# Shaping a helical minibinder against a YceI family protein

The target is a YceI family protein from Flavobacteriales, possibly a single domain of it. The binding site lies mainly across its β-strands, where hydrophobic side chains sit among charged and polar ones.

Target sequence: MRLFLLLALLFFGTSLQAQRFATREAHIAFLSETPIEDIRAESREASAIFDAETGQLAFQVPILSFHFPKALMEEHFNENYMETERYPKATFRGQVMDLDLSADGPQAVRATGTLEMHGVAVERDITGSMENTGSGWRIEAAFDVPCADHDIAIPKVVSENIAEVIGVTLNANLVAQ

Starting 76-residue minibinder: PSLETKIAILLIIVAIIEAILEIKYLKKKKEIKKNAKGKSPSELKKEIFSAYFDFFMAQMDLIDDADKVLEKILKQ

Here is the predicted structure of the unmutated complex.
């Protein structure tokens, strides 16, 4: 069924077009670590696009796509902390610096841009790695996000169970468009 | 209508919507370039990339919707 659309895209993709790369199944995980409890959630439904000519990079993840070990945790995350009905997505828009398009293997990179989450946009300077895989780009990053930066309140009754600073990891394999 | 006819109609509708999405992006890109006065090259590139990202996300939504409709057609 997708064969005709894929053939049309492949025909356009083999023309002399600028290099853009994308995925819809990027992996994002976050970890709340406290002495009492560790909480990990992850999504494999993040979208990403990278323009190799300009270094521009964007990610977007539906907050509802994050899965928790326990359904009650997931419900509180969406209803009480993130207010997902009102703020359904997190989005990063930025630019990769210091990328060598011709280098073999993984290379350290820095991305500067804006992370919007829970209705609050915050400037971020994120380090990670990128690798030209031949068929596309592999992107990896790890960074911390303070909940308070995005107006995400941790109620006092659970403040010992939920960390104020969340560790985020990202892994994506982008393919040519 | 036959199974093949239903699928052909779906593909035609998807092609029309895809064309509309692409035209909308190209119009936005032209508008950004037309309003370039006083903007740096970097600012223009950011605006065009943002418009392209919005177009990409709309294409993905279209494919998802088409897959759902196709599943219903094949289930019949």
């Amino acid at each position: 069924m997708r064969l005709f659309l894929l053939l049309a895209l492949l025909f356009f993709g083999t023309s002399l077009q600028a290099q853009r790369f994308a995925t819809r199944e990027a992996h994002i995980a976050f970890l709340s670590e406290t002495p009492i409890e560790d909480i990990r959630a992850e999504s494999r439904e993040a979208s990403a696009i990278f323009d190799a000519e300009t270094g521009q990079l964007a990610f977007q993840v539906p907050i509802l796509s994050f899965h928790f070990p326990k359904a009650l945790m997931e419900e509180h995350f969406n209803e009480n902390y993130m207010e997902t009905e009102r703020y359904p997505k997190a989005t990063f828009r930025g630019q990769v610096m210091d990328l060598d398009l011709s280098a073999d293997g993984p290379q350290a990179v820095r991305a500067t841009g804006t992370l919007e989450m829970h209705g609050v946009a915050v400037e971020r300077d994120i380090t990670g790695s990128m690798e030209n895989t031949g068929s596309g780009w592999r992107i990896e990053a790890a960074f911390d996000v303070p909940c308070a930066d995005h107006d995400i309140a941790i109620p006092k009754v659970v403040s010992e169970n939920i960390a104020e600073v969340i560790g985020v990891t990202l892994n994506a394999n982008l393919v040519a468009q | 209508p036959s199974l093949e006819t239903k699928i052909a109609i779906l593909l035609i509708i998807v092609a029309i919507i895809e064309a509309i999405l692409e035209i909308k992006y190209l119009k936005k890109k032209k508008e950004i370039k037309k309003n370039a006065k006083g903007k740096s090259p970097s600012e223009l590139k950011k605006e065009i990339f943002s418009a392209y990202f919005d177009f990409f996300m709309a294409q993905m939504d279209l494919i998802d919707d088409a897959d759902k409709v196709l599943e219903k057609i094949l289930k019949q």

Every structure and every effect on binding described here is computed, not measured. Each variant is built on the running best, initially the starting design, and compared with it. Mutated residues always belong to the binder and lie in its target-facing helix 2 unless otherwise noted.

## 1. Asp64 to Asn

Problem: Asp64 forms a salt bridge with target Arg24. How does Asn fare in its place?

Solution: Predicted affinity falls, and no reliable pose emerges. Asn has a similar shape but no charge, so weaker attraction to the arginine is the likely cause.

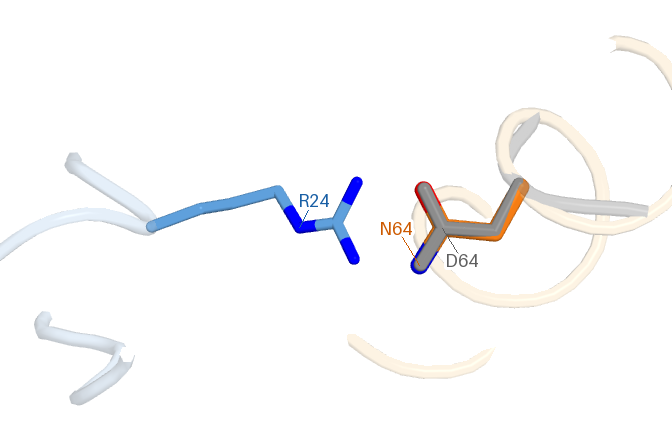
Asp64 to Asn, overlaid on the earlier pose, with the old side chain gray, the new one orange and target Arg24 blue. In every panel, a dashed line is a polar contact in that particular model; the text goes by what most predictions agree on, which may be fewer bonds.

## 2. Asp54 to Trp

Problem: Asp54 pairs with the positive charge of target Arg93. What does Trp do here?

Solution: The variant scores below the running best, with its placement uncertain. Trp cannot form that salt bridge, and its bulk may be hard to accommodate.

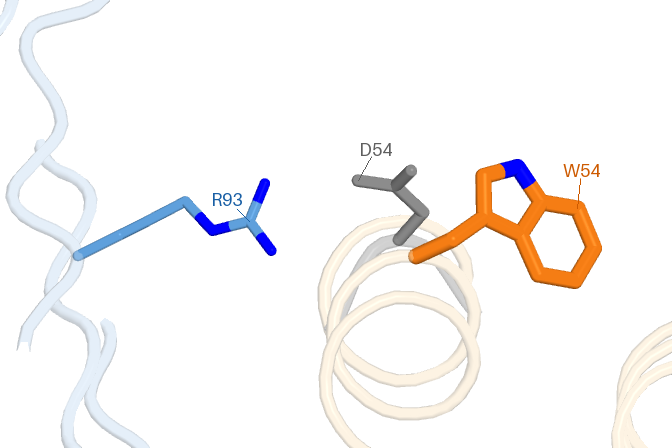
Asp54 to Trp beside target Arg93.

## 3. Ile7 to Val

Problem: Ile7, in helix 1, has no consistent target contact. What follows from shortening it to Val?

Solution: Predicted affinity is about unchanged, and Ile7 stays. Val makes no lasting contact either, which probably explains the tie.

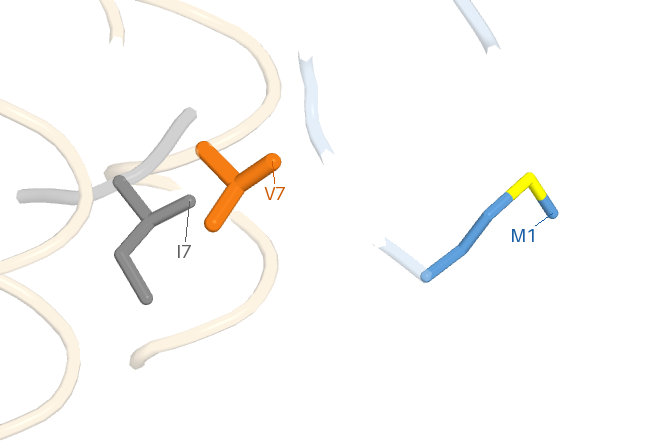
Ile7 to Val, shown with target Met1.

## 4. Phe49 to His, Asp64 to Glu

Problem: Phe49 rests against target Ile49, Asp51, Gln56, Leu57 and Ala58, while binder Asp64 pairs with target Arg24. How do His and Glu compare?

Solution: The pair underperforms in silico and gives no dependable pose. The more polar His may pack less well, or the longer Glu may misplace its charge; the effects cannot be separated.

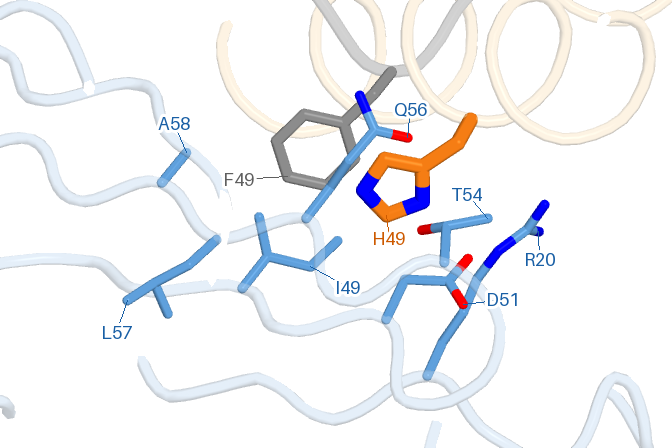
Phe49 to His among target Ile49, Asp51, Gln56 and Ala58.

## 5. Met60 to Gln

Problem: Met60 lies against target Arg24. What happens with Gln?

Solution: Predicted affinity rises, making this the running best. Gln keeps the packing and hydrogen-bonds to target Arg24, as do binder Gln59 and the backbone of binder Phe56, although binder Asp64 loses its salt bridge. An amide probably suits the arginine's polar tip better than a thioether does.

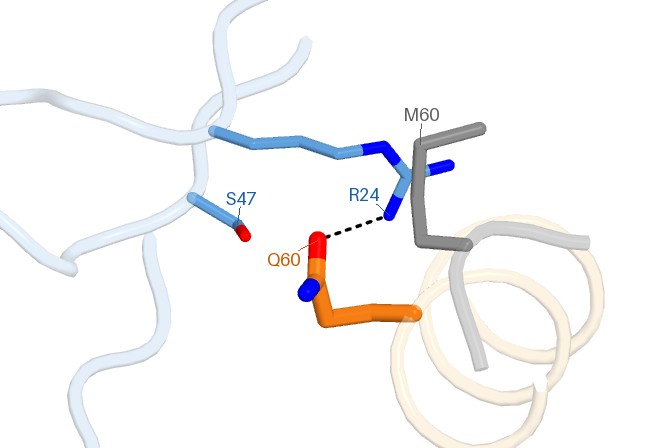
Met60 to Gln near target Arg24 and Ser47.

## 6. Met57 to His

Problem: Met57 touches target Ser47 and Gln60. How does His perform?

Solution: It scores far below the running best, without a credible pose. A rigid, polar ring may be a poor substitute for hydrophobic packing here.

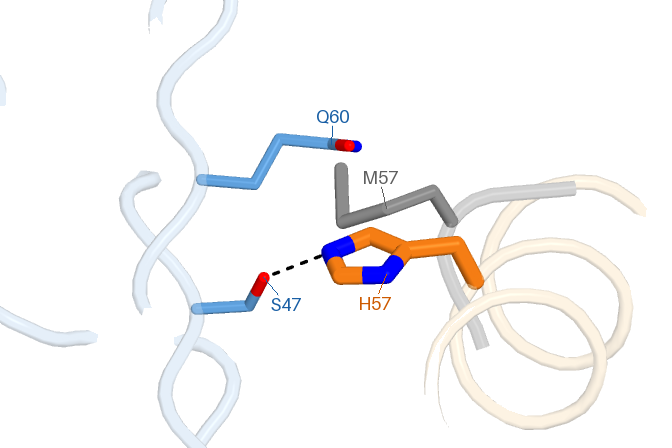
Met57 to His beside target Ser47 and Gln60.

## 7. Tyr52 to Asn

Problem: Tyr52 leans on target Arg20 and Ile49. What is the effect of Asn?

Solution: This is a poorer predicted binder, and its pose is unresolved. Asn is probably too short and polar to cover the same surface as the ring.

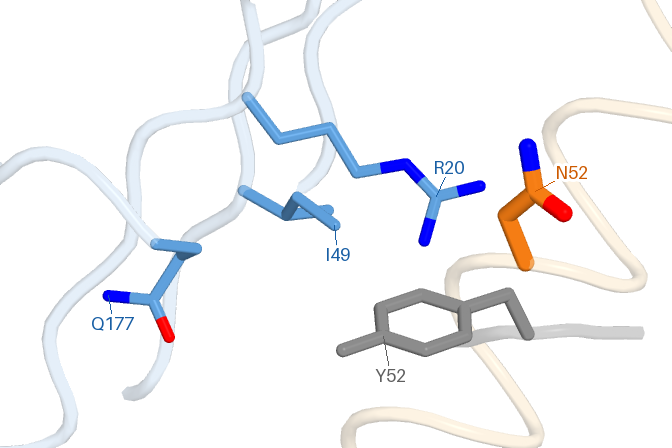
Tyr52 to Asn with target Arg20, Ile49 and Gln177.

## 8. Phe56 to Lys, Met57 to Gln

Problem: Phe56 contacts target Ala22, Arg24 and Ile49, and binder Met57 meets target Ser47 and Gln60. What do Lys and Gln do together?

Solution: Predicted affinity falls sharply, leaving no trustworthy pose. Burying charged and polar groups where hydrophobic ones sat is probably costly, though neither mutation is tested alone.

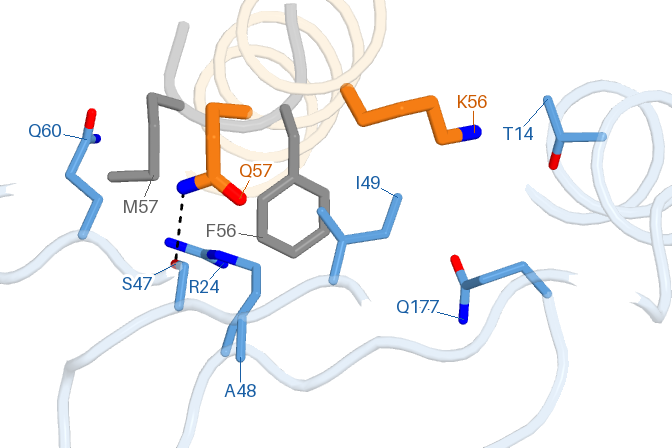
Phe56 to Lys and Met57 to Gln near target Arg24, Ser47, Ile49 and Gln60.

## 9. Lys46 to Leu, Phe49 to Met

Problem: Lys46 touches target Gln56, part of the patch under binder Phe49. How do Leu and Met fare?

Solution: The variant scores about level and is not kept. The pose shifts, with Leu against target Thr54 and Gln56, and Met against target Arg20, Asp51 and Gln56. The mutations could be individually neutral or could offset each other.

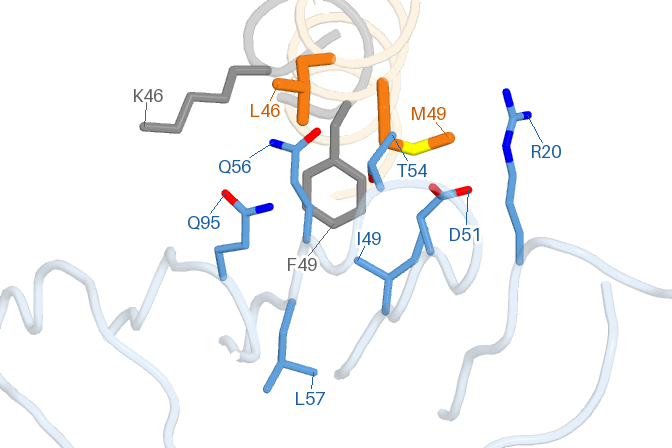
Lys46 to Leu and Phe49 to Met with target Arg20, Asp51, Thr54 and Gln56.

## 10. Phe56 to Met

Problem: Phe56 covers target Ala22, Arg24 and Ile49, with a backbone hydrogen bond to that arginine. What results with Met?

Solution: The variant underperforms badly in silico and cannot be placed reliably. Hydrophobicity alone seems insufficient; the broad, flat ring probably matters.

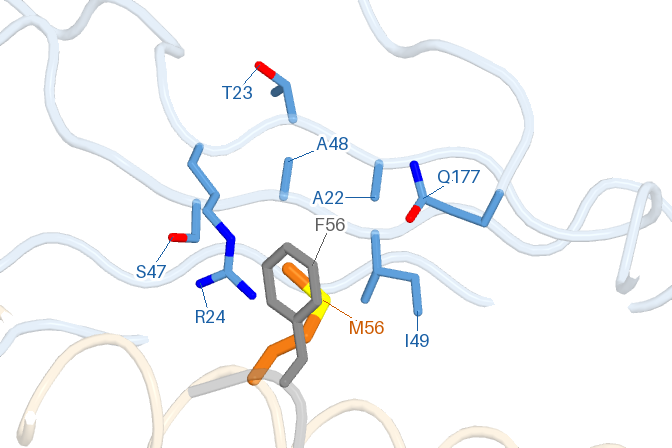
Phe56 to Met near target Ala22, Arg24 and Ile49.

## 11. Phe49 to Met

Problem: Phe49 still sits on target Ile49, Asp51, Gln56, Leu57 and Ala58. What does Met do on its own?

Solution: It outperforms the running best in silico and is carried forward. Met contacts target Arg20, Asp51 and Gln56 in a shifted pose. The backbone of binder Ser50 gains a hydrogen bond to target Arg93, while binder Phe56 leaves target Arg24. A flexible chain may let the helix settle better, and Lys46 to Leu apparently cancels this gain in variant 9.

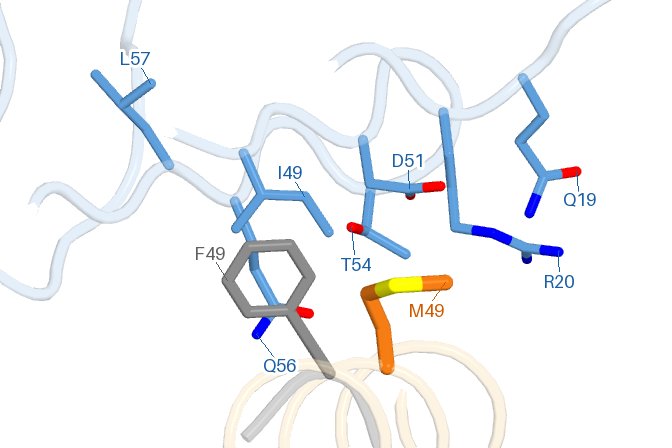
Phe49 to Met among target Arg20, Asp51 and Gln56.

## 12. Met49 to Tyr, Ile63 to Asp

Problem: Met49 meets target Arg20, Asp51 and Gln56, and binder Ile63 touches target Arg24. How do Tyr and Asp compare?

Solution: They make a much poorer predicted binder with no clear pose. Tyr may obstruct the shifted helix, or Asp may sacrifice packing despite its complementary charge; either could be responsible.

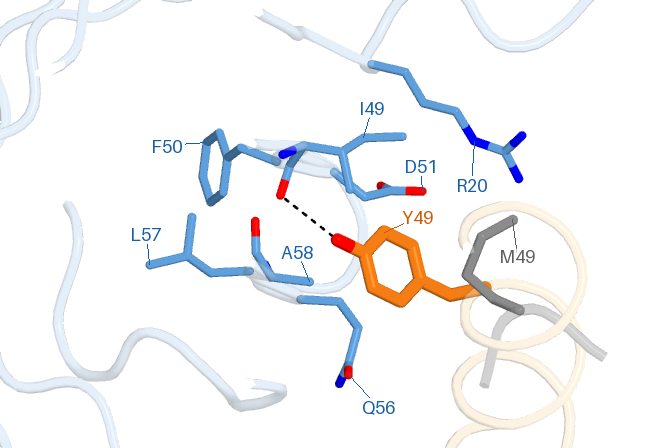
Met49 to Tyr with target Arg20, Ile49, Asp51 and Gln56.

## 13. Phe53 to Ile, Met57 to Phe

Problem: Phe53 spans target Ile49 through Asp51, Gln56 through Ala58, and Arg93. Binder Met57 now touches target Ala58, Phe59 and Gln60. What happens with Ile and Phe, respectively?

Solution: The variant scores above the running best and replaces it. Ile contacts target Ala58 and Arg93, while Phe keeps methionine's partners and adds target Arg93. Binder Met49 also reaches target Ile49. Moving the ring one helical turn may distribute bulk better, but the credit belongs to the pair.

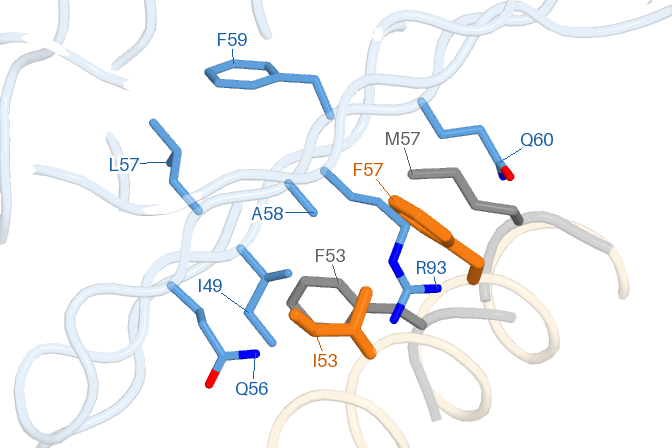
Phe53 to Ile and Met57 to Phe near target Ala58, Phe59, Gln60 and Arg93.

## 14. Lys45 to Ala, Phe56 to Leu

Problem: Lys45 forms a salt bridge with target Glu53, and binder Phe56 now covers target Ala22, Ser47, Ala48 and Ile49. What do Ala and Leu bring?

Solution: Predicted affinity falls steeply, and the pose is uncertain. Variant 10 makes the missing ring a likely cause, though losing the salt bridge may contribute.

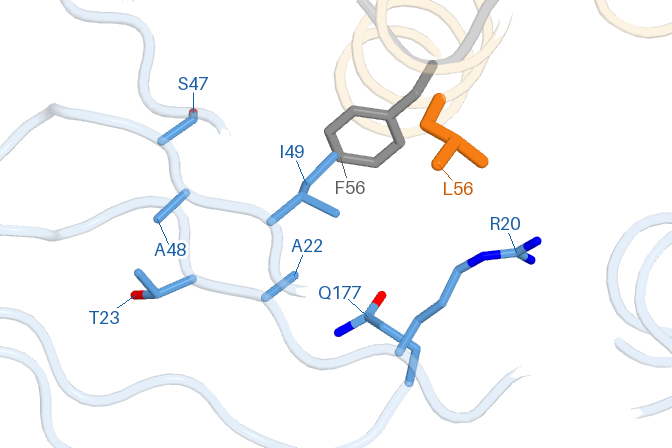
Phe56 to Leu beside target Ala22, Ser47, Ala48 and Ile49.

## 15. Met49 to Arg

Problem: Met49 lies against target Arg20, Ile49, Asp51 and Gln56. How does Arg fare?

Solution: It underperforms in silico. Arg forms salt bridges with target Asp51 and Glu53 but sits close to the positive target Arg20, and binder Ile53 loses contact with target Ala58. Repulsion and lost packing probably outweigh the new bridges.

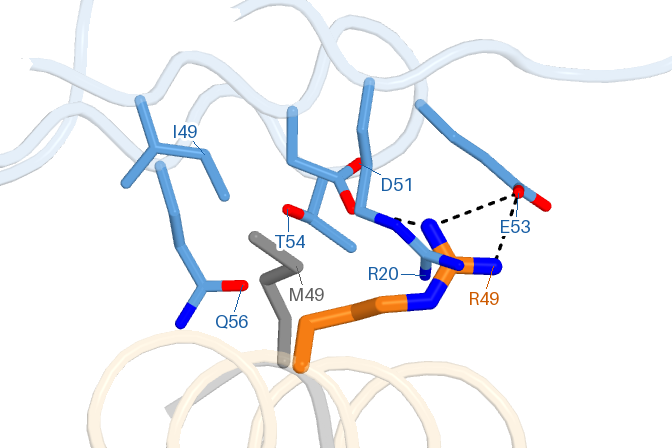
Met49 to Arg among target Arg20, Asp51 and Glu53.

## 16. Glu18 to Tyr, Lys45 to Asn

Problem: Glu18, in helix 1, lacks a regular target partner, while binder Lys45 pairs with target Glu53. What follows from Tyr and Asn?

Solution: Predicted affinity holds roughly steady, and neither mutation is kept. Tyr finds no stable contact, while Asn hydrogen-bonds to target Glu53, perhaps standing in for the salt bridge.

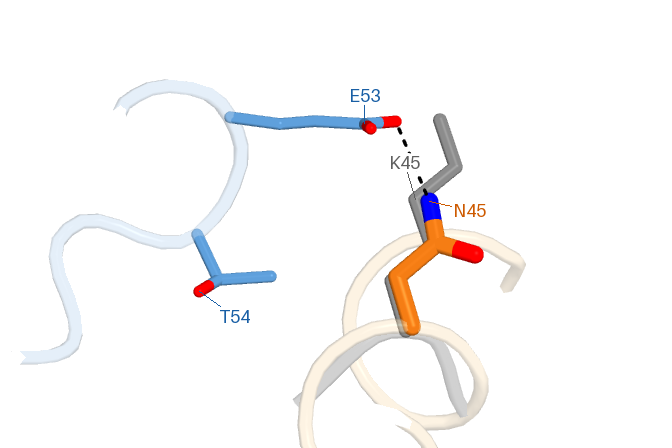
Lys45 to Asn near target Glu53 and Thr54.

## 17. Phe56 to Arg

Problem: Phe56 rests on target Ala22, Ser47, Ala48 and Ile49. What does Arg do there?

Solution: The variant scores far below the running best. Arg still touches target Ile49 and hydrogen-bonds to target Gln177, but loses the other partners. Binder Met49 and Tyr52 also leave target Ile49. A polar bond apparently cannot replace the ring's packing.

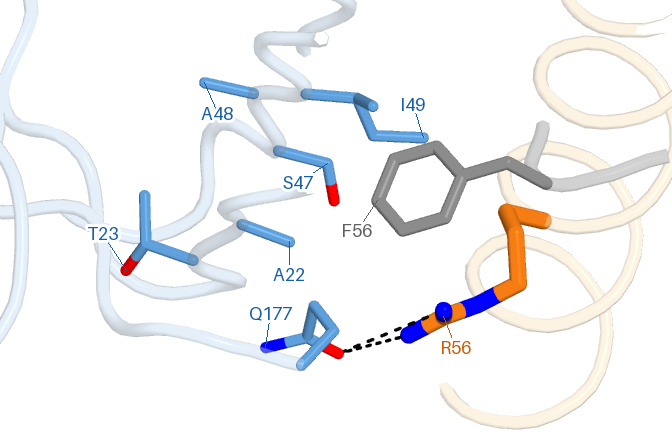
Phe56 to Arg with target Ala22, Ser47, Ile49 and Gln177.

## What this target wants from a binder

The overall best is variant 13, a far better predicted binder than the start. It carries Phe49 to Met, Phe53 to Ile, Met57 to Phe and Met60 to Gln.

Final sequence: PSLETKIAILLIIVAIIEAILEIKYLKKKKEIKKNAKGKSPSELKKEIMSAYIDFFFAQQDLIDDADKVLEKILKQ

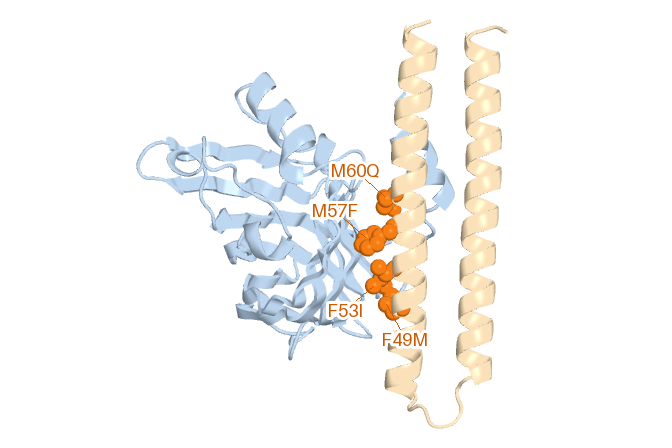
The final complex, with the target pale blue, the binder pale orange and side chains that differ from the start as orange spheres.

The predictions favor a helix that lays a hydrophobic face across the strands. Binder Phe56 and Tyr52 supply aromatic rings around target Ile49, flexible binder Met49 fits beside target Arg20 and Asp51, and binder Ile53 and Phe57 together cover target Ala58 and Arg93.

Around that face, they favor complementary polar groups: binder Asp54 for target Arg93, and binder Gln60 and Asp64 for target Arg24, with the latter salt bridge present again in the final model.

They argue against replacing binder Phe56, even with another hydrophobic residue such as Met, and against putting His at binder position 57, Asn at 52 or Arg at 49, or removing the acids at 54 and 64. New polar contacts appear most useful when the existing packing survives.